Side-chain replacements in a nanobody modelled against a plant ubiquitin

The surface covered by the binder lies mainly on the β-sheet of the target, a putative ubiquitin from flowering plants (Mesangiospermae), and extends to a neighbouring loop and helix. The binder is a 122-residue nanobody with three variable loops, CDR1 to CDR3. All structures are computed, and the effect of each sequence change is inferred from those predictions rather than measured.

Target sequence: MMLIFIKTMESKVIPLRVKSSDTIDSVKEKIFDKEKYQVNDQRLIFSGKQLDDCQTIANYNIQEKSTIHLILRTIGD

Starting nanobody: QVQLVESGGGLVQAGGSLRLSCAASGSIASLFGMGWYRQAPGKQRELVAVIVNGIYKDYADSVEGRSTISSDNAKNTVYLQLSSLKPEDTAVYYCNADKENEGEGDTLKEYWGQGTQVTVSS

Computed backbone of the complex, before any changes:
Amino acid sequence: MMLIFIKTMESKVIPLRVKSSDTIDSVKEKIFDKEKYQVNDQRLIFSGKQLDDCQTIANYNIQEKSTIHLILRTIGD
Amino acid sequence: QVQLVESGGGLVQAGGSLRLSCAASGSIASLFGMGWYRQAPGKQRELVAVIVNGIYKDYADSVEGRSTISSDNAKNTVYLQLSSLKPEDTAVYYCNADKENEGEGDTLKEYWGQGTQVTVSS
């Protein structure tokens, strides 16, 4: 388990524990469990790259205490 | 420079409780998060609990439901309340703090306390 930070557009920062083997989809489910943002509304960005649901934390070289940006789908965006 | 001073460790019987404290001092204005890690003999150090900006919290599965992390911003102190303690909770507990690197949004500086021993007897 490693600690990462999820930062929203409103500067809210959510701590989240993940395994390097977790898929991005499972990470979005963890965010839903904590904050109730629907998984289909979540876009995760790391180092300027949108993260693919089928890839793992390890695939993106995301490390302990990395910041991942969360963008929520809204009407008109 | 950030200094972290831990207190509250000790010997407790299984089923008991302890409250750990970590006071931060020095250049603390941009501290981002504080938390607790633990290391049992022969095991890797693991996250126990973290609090970000005094509000947002997460817990290791092994202590979820048995622990509460909180902060007192006026004293720059973070607390970890452990209850229903088990022998497997025996470890050195380390306070950890993260400070934002100046000018960089994706990197942090880490600071560690010296650790406090928690021993849970059966």

Residues are numbered sequentially along each chain, not by an antibody scheme. Every replacement is in the binder, and each round is made from the running best and compared with it. The first running best is the starting design, which the model cannot place reliably on the target.

Round 1. Tyr56Lys/Tyr59Met, both in CDR2, leaves predicted affinity essentially unchanged. Two aromatic rings give way to flexible chains, one positively charged and one nonpolar. Neither design settles into a dependable position, so the tie says little about what these sites need. The starting design is kept.

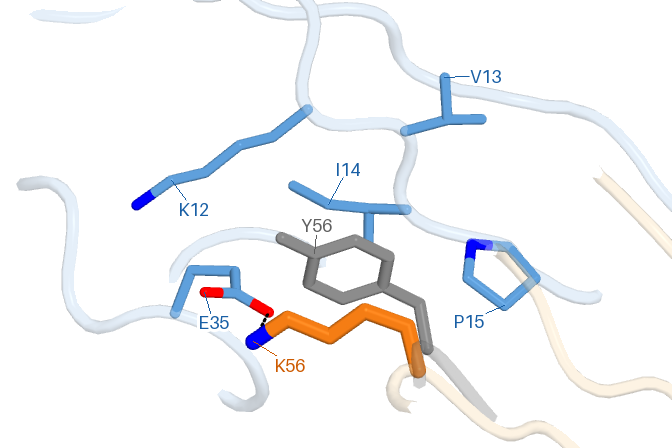
Tyr56Lys near target Lys12, Val13, Pro15 and Glu35, with the old side chain gray, the new one orange and target residues blue. The close-ups each come from a single predicted structure, whose polar contacts are dashed; a bond that most other predictions lack is treated as absent in the text.

Round 2. Tyr56Pro/Leu108Tyr, in CDR2 and CDR3, is predicted to bind more weakly and is dropped. Proline restricts the backbone and removes its amide hydrogen, while tyrosine needs more room than leucine. Either could be costly, but there are no reliable contacts to consult.

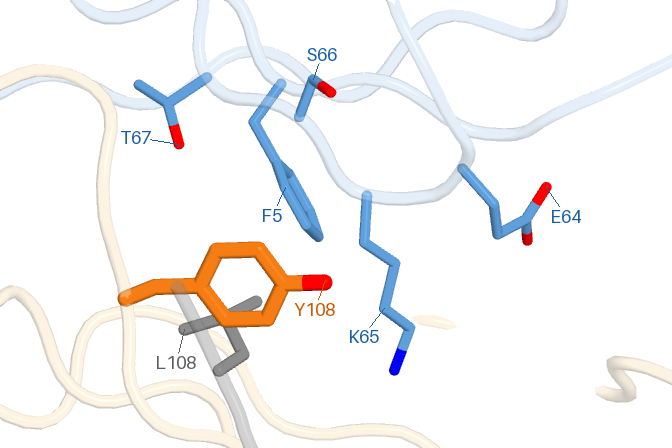
Leu108Tyr with target Phe5, Glu64, Lys65 and Thr67.

Round 3. Val50Pro/Gly105Asn, again in CDR2 and CDR3, has a negative predicted effect and is set aside. Binder position 50 normally lies in a β-strand, where proline could interrupt backbone hydrogen bonding. The binding geometry remains uncertain, and an effect of the asparagine cannot be excluded.

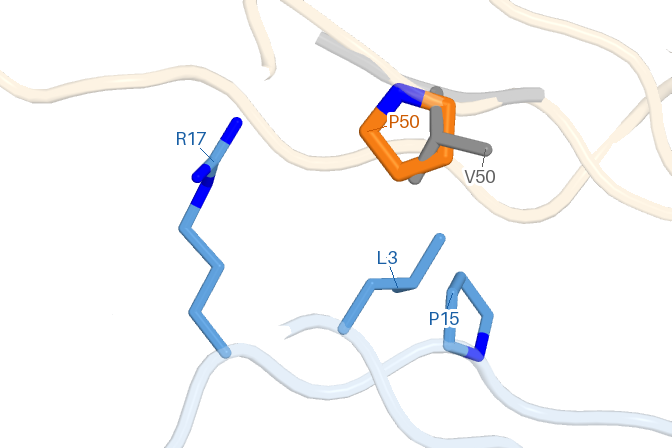
Val50Pro with target Leu3, Pro15 and Arg17.

Round 4. Val50Ile, in CDR2, makes no appreciable difference to predicted affinity. Isoleucine preserves the branched, hydrophobic character of valine and adds one carbon. The extra bulk does not define an interface, and valine stays.

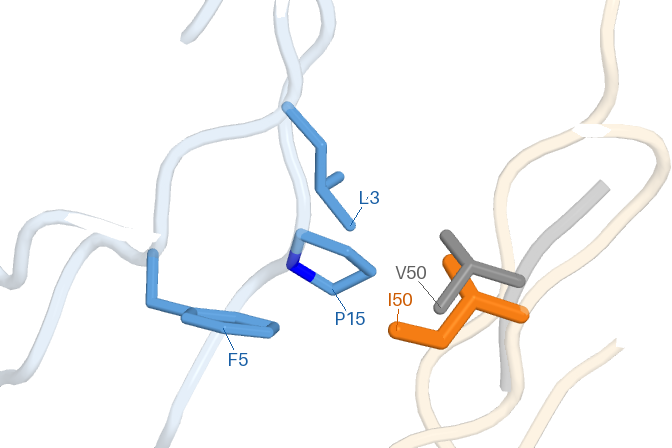
Val50Ile with target Leu3, Phe5 and Pro15.

Round 5. Gly105Ser/Asp106Leu, at adjacent CDR3 positions, is expected to reduce affinity. The pair gives the loop a small hydroxyl group and exchanges a negative charge for a hydrocarbon. No trustworthy contacts show which change matters, and neither is kept.

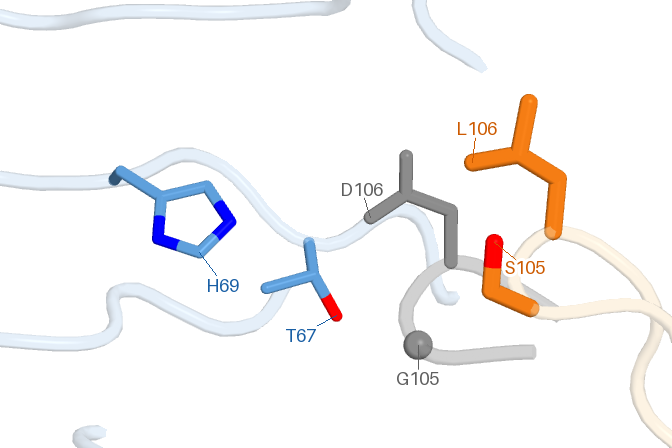
Asp106Leu and Gly105Ser with target Thr67 and His69.

Round 6. Leu108Ile, in CDR3, is neutral in the prediction. The side chain keeps its size and hydrophobicity, with only its branch point moved. The nanobody's placement is still unresolved, and leucine is retained.

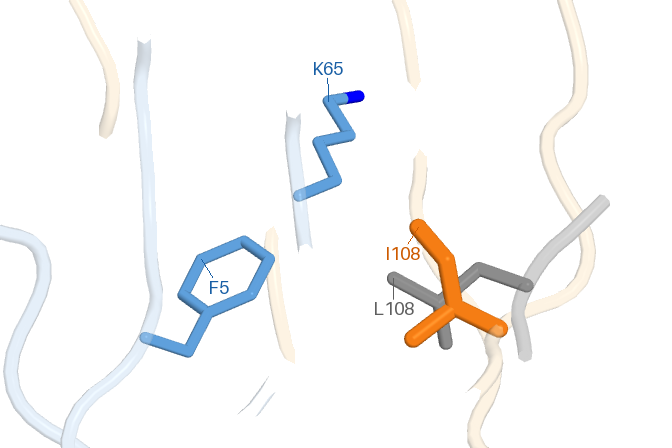
Leu108Ile with target Phe5 and Lys65.

Round 7. With Val52Tyr, in CDR2, predicted affinity decreases. Because this replacement is made alone, the loss belongs to it. A large ring may be hard to accommodate in place of compact valine, although no reliable structure demonstrates a clash. Valine stays.

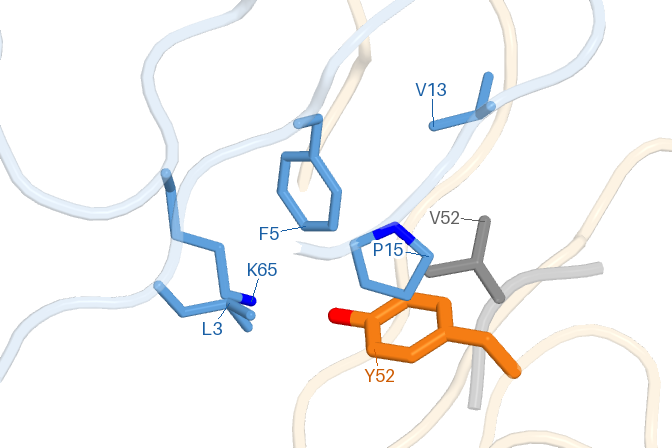
Val52Tyr with target Leu3, Phe5, Val13, Pro15 and Lys65.

Round 8. Asp106Glu/Leu108Ile, both in CDR3, is predicted to bind about as well as the running best. The isoleucine was neutral alone, so lengthening the acidic side chain appears to change little. The interface remains undefined, and the starting design stands.

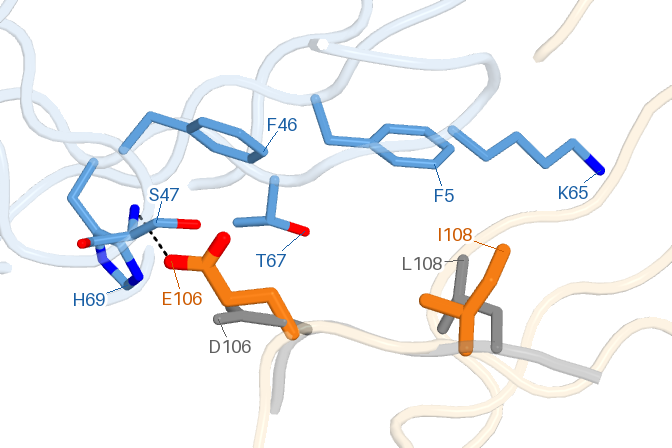
Asp106Glu and Leu108Ile with target Phe5, Thr67 and His69 among the surrounding residues.

Round 9. Gly105Pro, in CDR3, gives a predicted gain and becomes the running best. The model now places the nanobody with some confidence, yet the proline makes no persistent contact with the target. Its effect is probably indirect: exchanging the most flexible residue for the most constrained may hold the loop in a useful shape. Nearby in the binder, Asp106 now rests against target Thr67 and His69, and Leu108 against target Phe5.

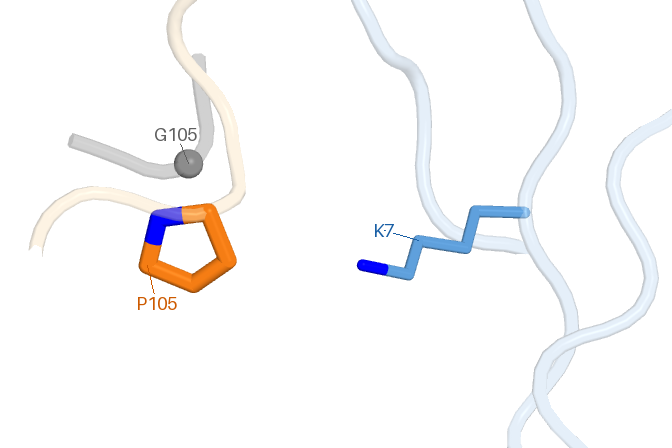
Gly105Pro with target Lys7.

Round 10. Val50Ser/Asn53Asp, both in CDR2, causes a large predicted loss and is discarded. In the running best, binder Val50 packs against target Leu3 and Pro15, whereas binder Asn53 only grazes target Ser11. The variant has no dependable placement. A small polar serine in a hydrophobic contact is a plausible cause, consistent with the earlier tolerance of isoleucine, but the new charge at 53 may contribute.

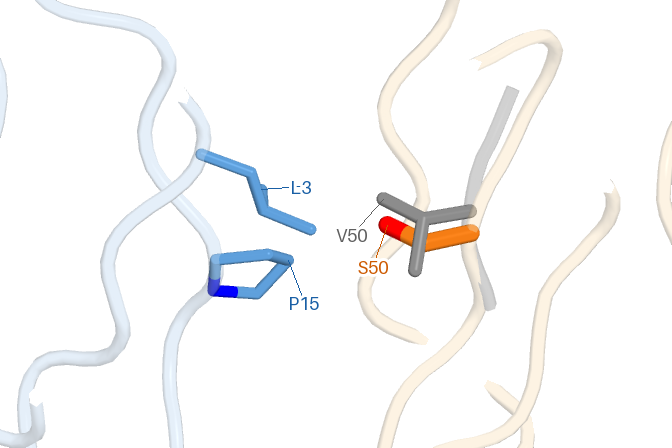
Val50Ser with target Leu3 and Pro15.

Round 11. Tyr59His/Asp106Thr, in CDR2 and CDR3, is predicted to bind much more weakly and is not kept. Binder Tyr59 uses its backbone to hydrogen-bond to target Arg17, which histidine could in principle also do. Binder Asp106 lies against target Thr67 and His69 and hydrogen-bonds to the latter, a role that neutral, branched threonine may fill poorly. The variant loses its defined position, leaving this explanation tentative.

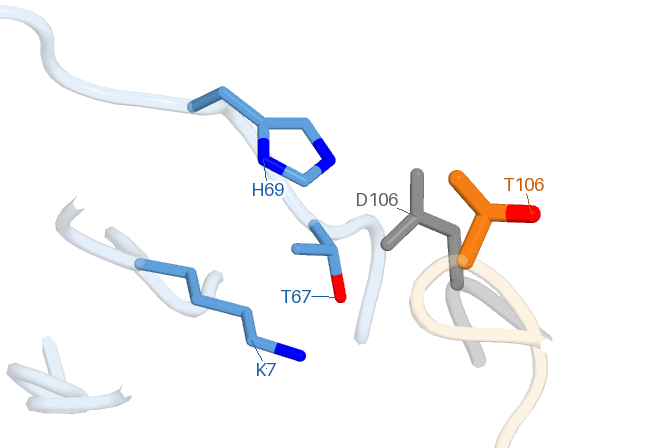
Asp106Thr with target Lys7, Thr67 and His69.

Round 12. For Tyr56Asp/Asp106His, in CDR2 and CDR3, the predicted effect is negative. Binder Tyr56 leans on target Lys12 and Pro15, and a short aspartate offers much less surface for such packing. Histidine at 106 also removes the carboxylate facing target His69. No new contacts can be assigned reliably, and both original residues remain.

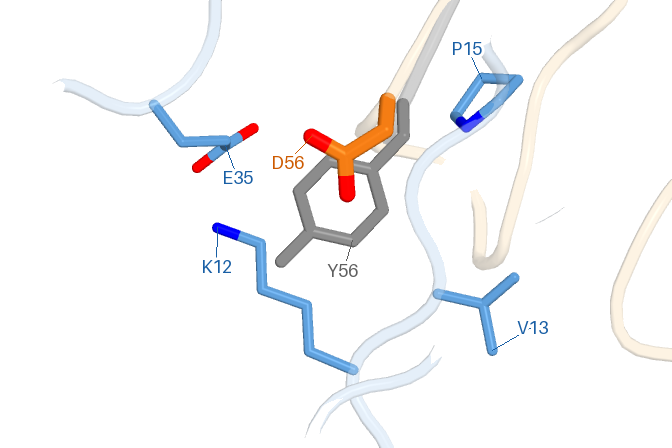
Tyr56Asp with target Lys12, Val13, Pro15 and Glu35.

Round 13. Asp98Ile/Asp106Asn, both in CDR3, sharply lowers predicted affinity and is dropped. Binder Asp98 forms a salt bridge with target Lys65, which isoleucine cannot reproduce. Asparagine retains the shape of Asp106 and could still hydrogen-bond to target His69, but lacks the charge. The model no longer finds a convincing complex, suggesting that at least one of these acids matters on this lysine-bearing surface.

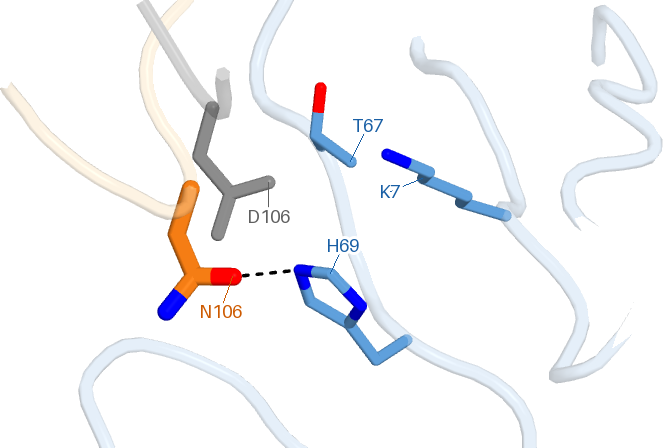
Asp106Asn with target Lys7, Thr67 and His69.

Round 14. Tyr56Phe/Tyr59Ile, both in CDR2, is expected to reduce affinity. Binder Phe56 packs against target Lys12 and Pro15 as tyrosine does, and binder Ile59 maintains the backbone hydrogen bond to target Arg17. These preserved contacts do not explain the loss. Both tyrosines are retained.

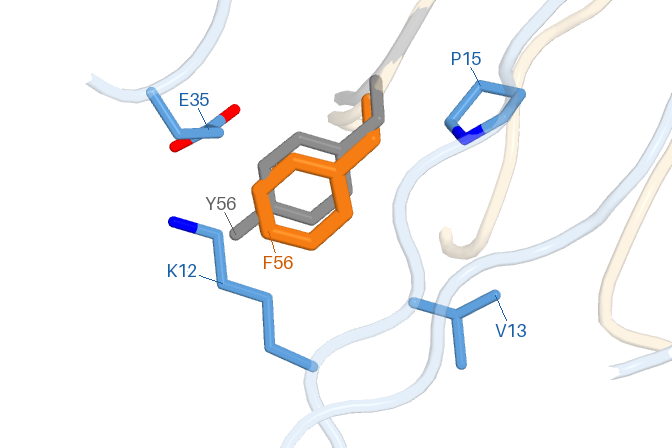
Tyr56Phe with target Lys12, Val13, Pro15 and Glu35.

Round 15. Phe32Leu/Glu110Gln, in CDR1 and CDR3, brings a predicted loss and is set aside. Binder Phe32 covers target Phe5 and Val13, and binder Glu110 pairs with the charge of target Lys65. Leucine offers less surface and no aromatic ring, while glutamine cannot form a salt bridge. Either change could account for the variant's uncertain placement.

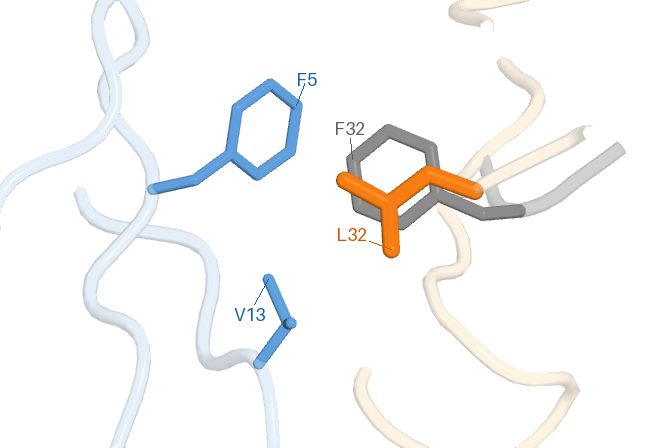
Phe32Leu with target Phe5 and Val13.

Round 16. With Asp58Ser/Leu108Gln, in CDR2 and CDR3, predicted affinity decreases steeply. Binder Asp58 sits against target Pro15 and Arg17, hydrogen-bonds to the Arg17 backbone and forms a salt bridge with target Lys34. Serine is shorter and uncharged, and glutamine puts a polar amide where binder Leu108 meets target Phe5. Both changes plausibly contribute, but the variant cannot be positioned reliably, and neither is carried forward.

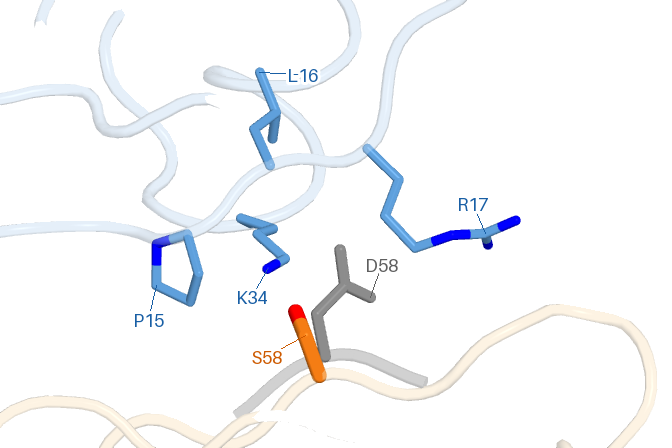
Asp58Ser with target Pro15, Leu16, Arg17 and Lys34, the variant laid onto the earlier design's pose.

Round 17. Asn53Arg/Lys57Thr, both in CDR2, is predicted to bind much more tightly and becomes the running best. Where asparagine only brushes target Ser11, the longer arginine hydrogen-bonds to its backbone and packs against target Val13, despite approaching the like-charged target Lys7. Binder Thr57 keeps the backbone hydrogen bond to target Lys34 and removes a positive charge near it, which may ease repulsion. Elsewhere, target Lys7 gains packing from binder Phe32 and a salt bridge from binder Asp106, while binder Asp58 stops packing against target Arg17. Neither replacement is tested alone, so the gain belongs to the pair.

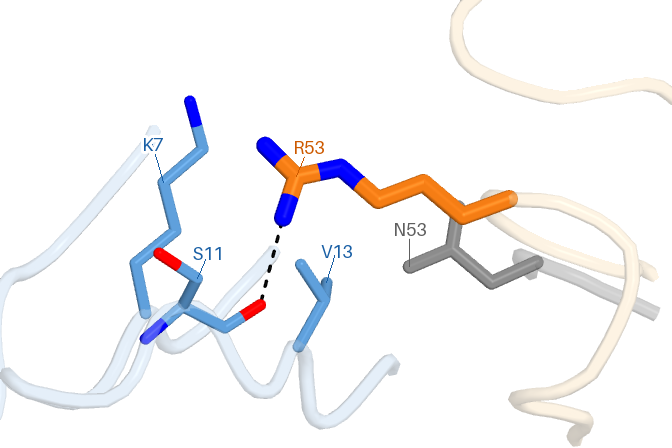
Asn53Arg with target Lys7, Ser11 and Val13.

The best design overall carries Asn53Arg/Lys57Thr/Gly105Pro. It is predicted to bind far more tightly than the starting design, although its modelled interface is only moderately confident.

Final nanobody: QVQLVESGGGLVQAGGSLRLSCAASGSIASLFGMGWYRQAPGKQRELVAVIVRGIYTDYADSVEGRSTISSDNAKNTVYLQLSSLKPEDTAVYYCNADKENEGEPDTLKEYWGQGTQVTVSS

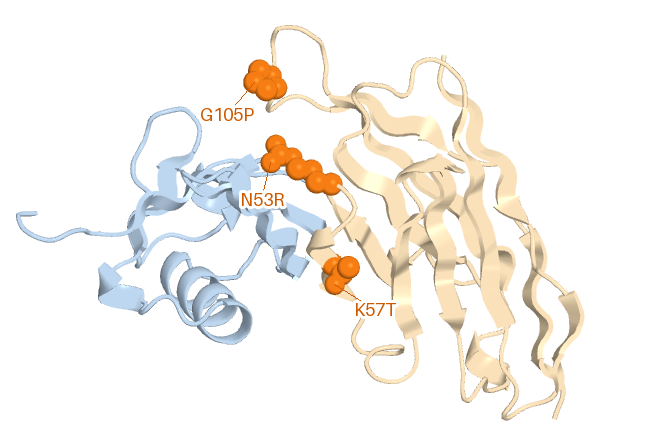
The final complex, with the target pale blue, the binder pale orange and the side chains that differ from the start as orange spheres.

On this target, the predictions favor hydrophobic cover for the strand residues Leu3, Phe5, Val13 and Pro15. The binder supplies it with compact valines at 50 and 52, leucines at 108 and framework position 47, and the rings of Phe32 and Tyr56. Around this patch they favor acidic partners for the target's basic residues: binder Asp58 for Lys34, Asp61 for Arg17, Asp98 for Lys65, and Glu100 and Asp106 for Lys7, with Asp106 also hydrogen-bonding to His69. The roles of binder Leu47, Asp61 and Glu100 rest on the modelled structure alone.

The predictions also favor proline at binder position 105, probably for loop shape, and arginine at 53 together with threonine at 57. They argue against tyrosine at 52 and, less directly because those replacements come in pairs, against polar residues at 50 or 108, proline at 50 or 56, and removal of the negative charge at 58, 98 or 106.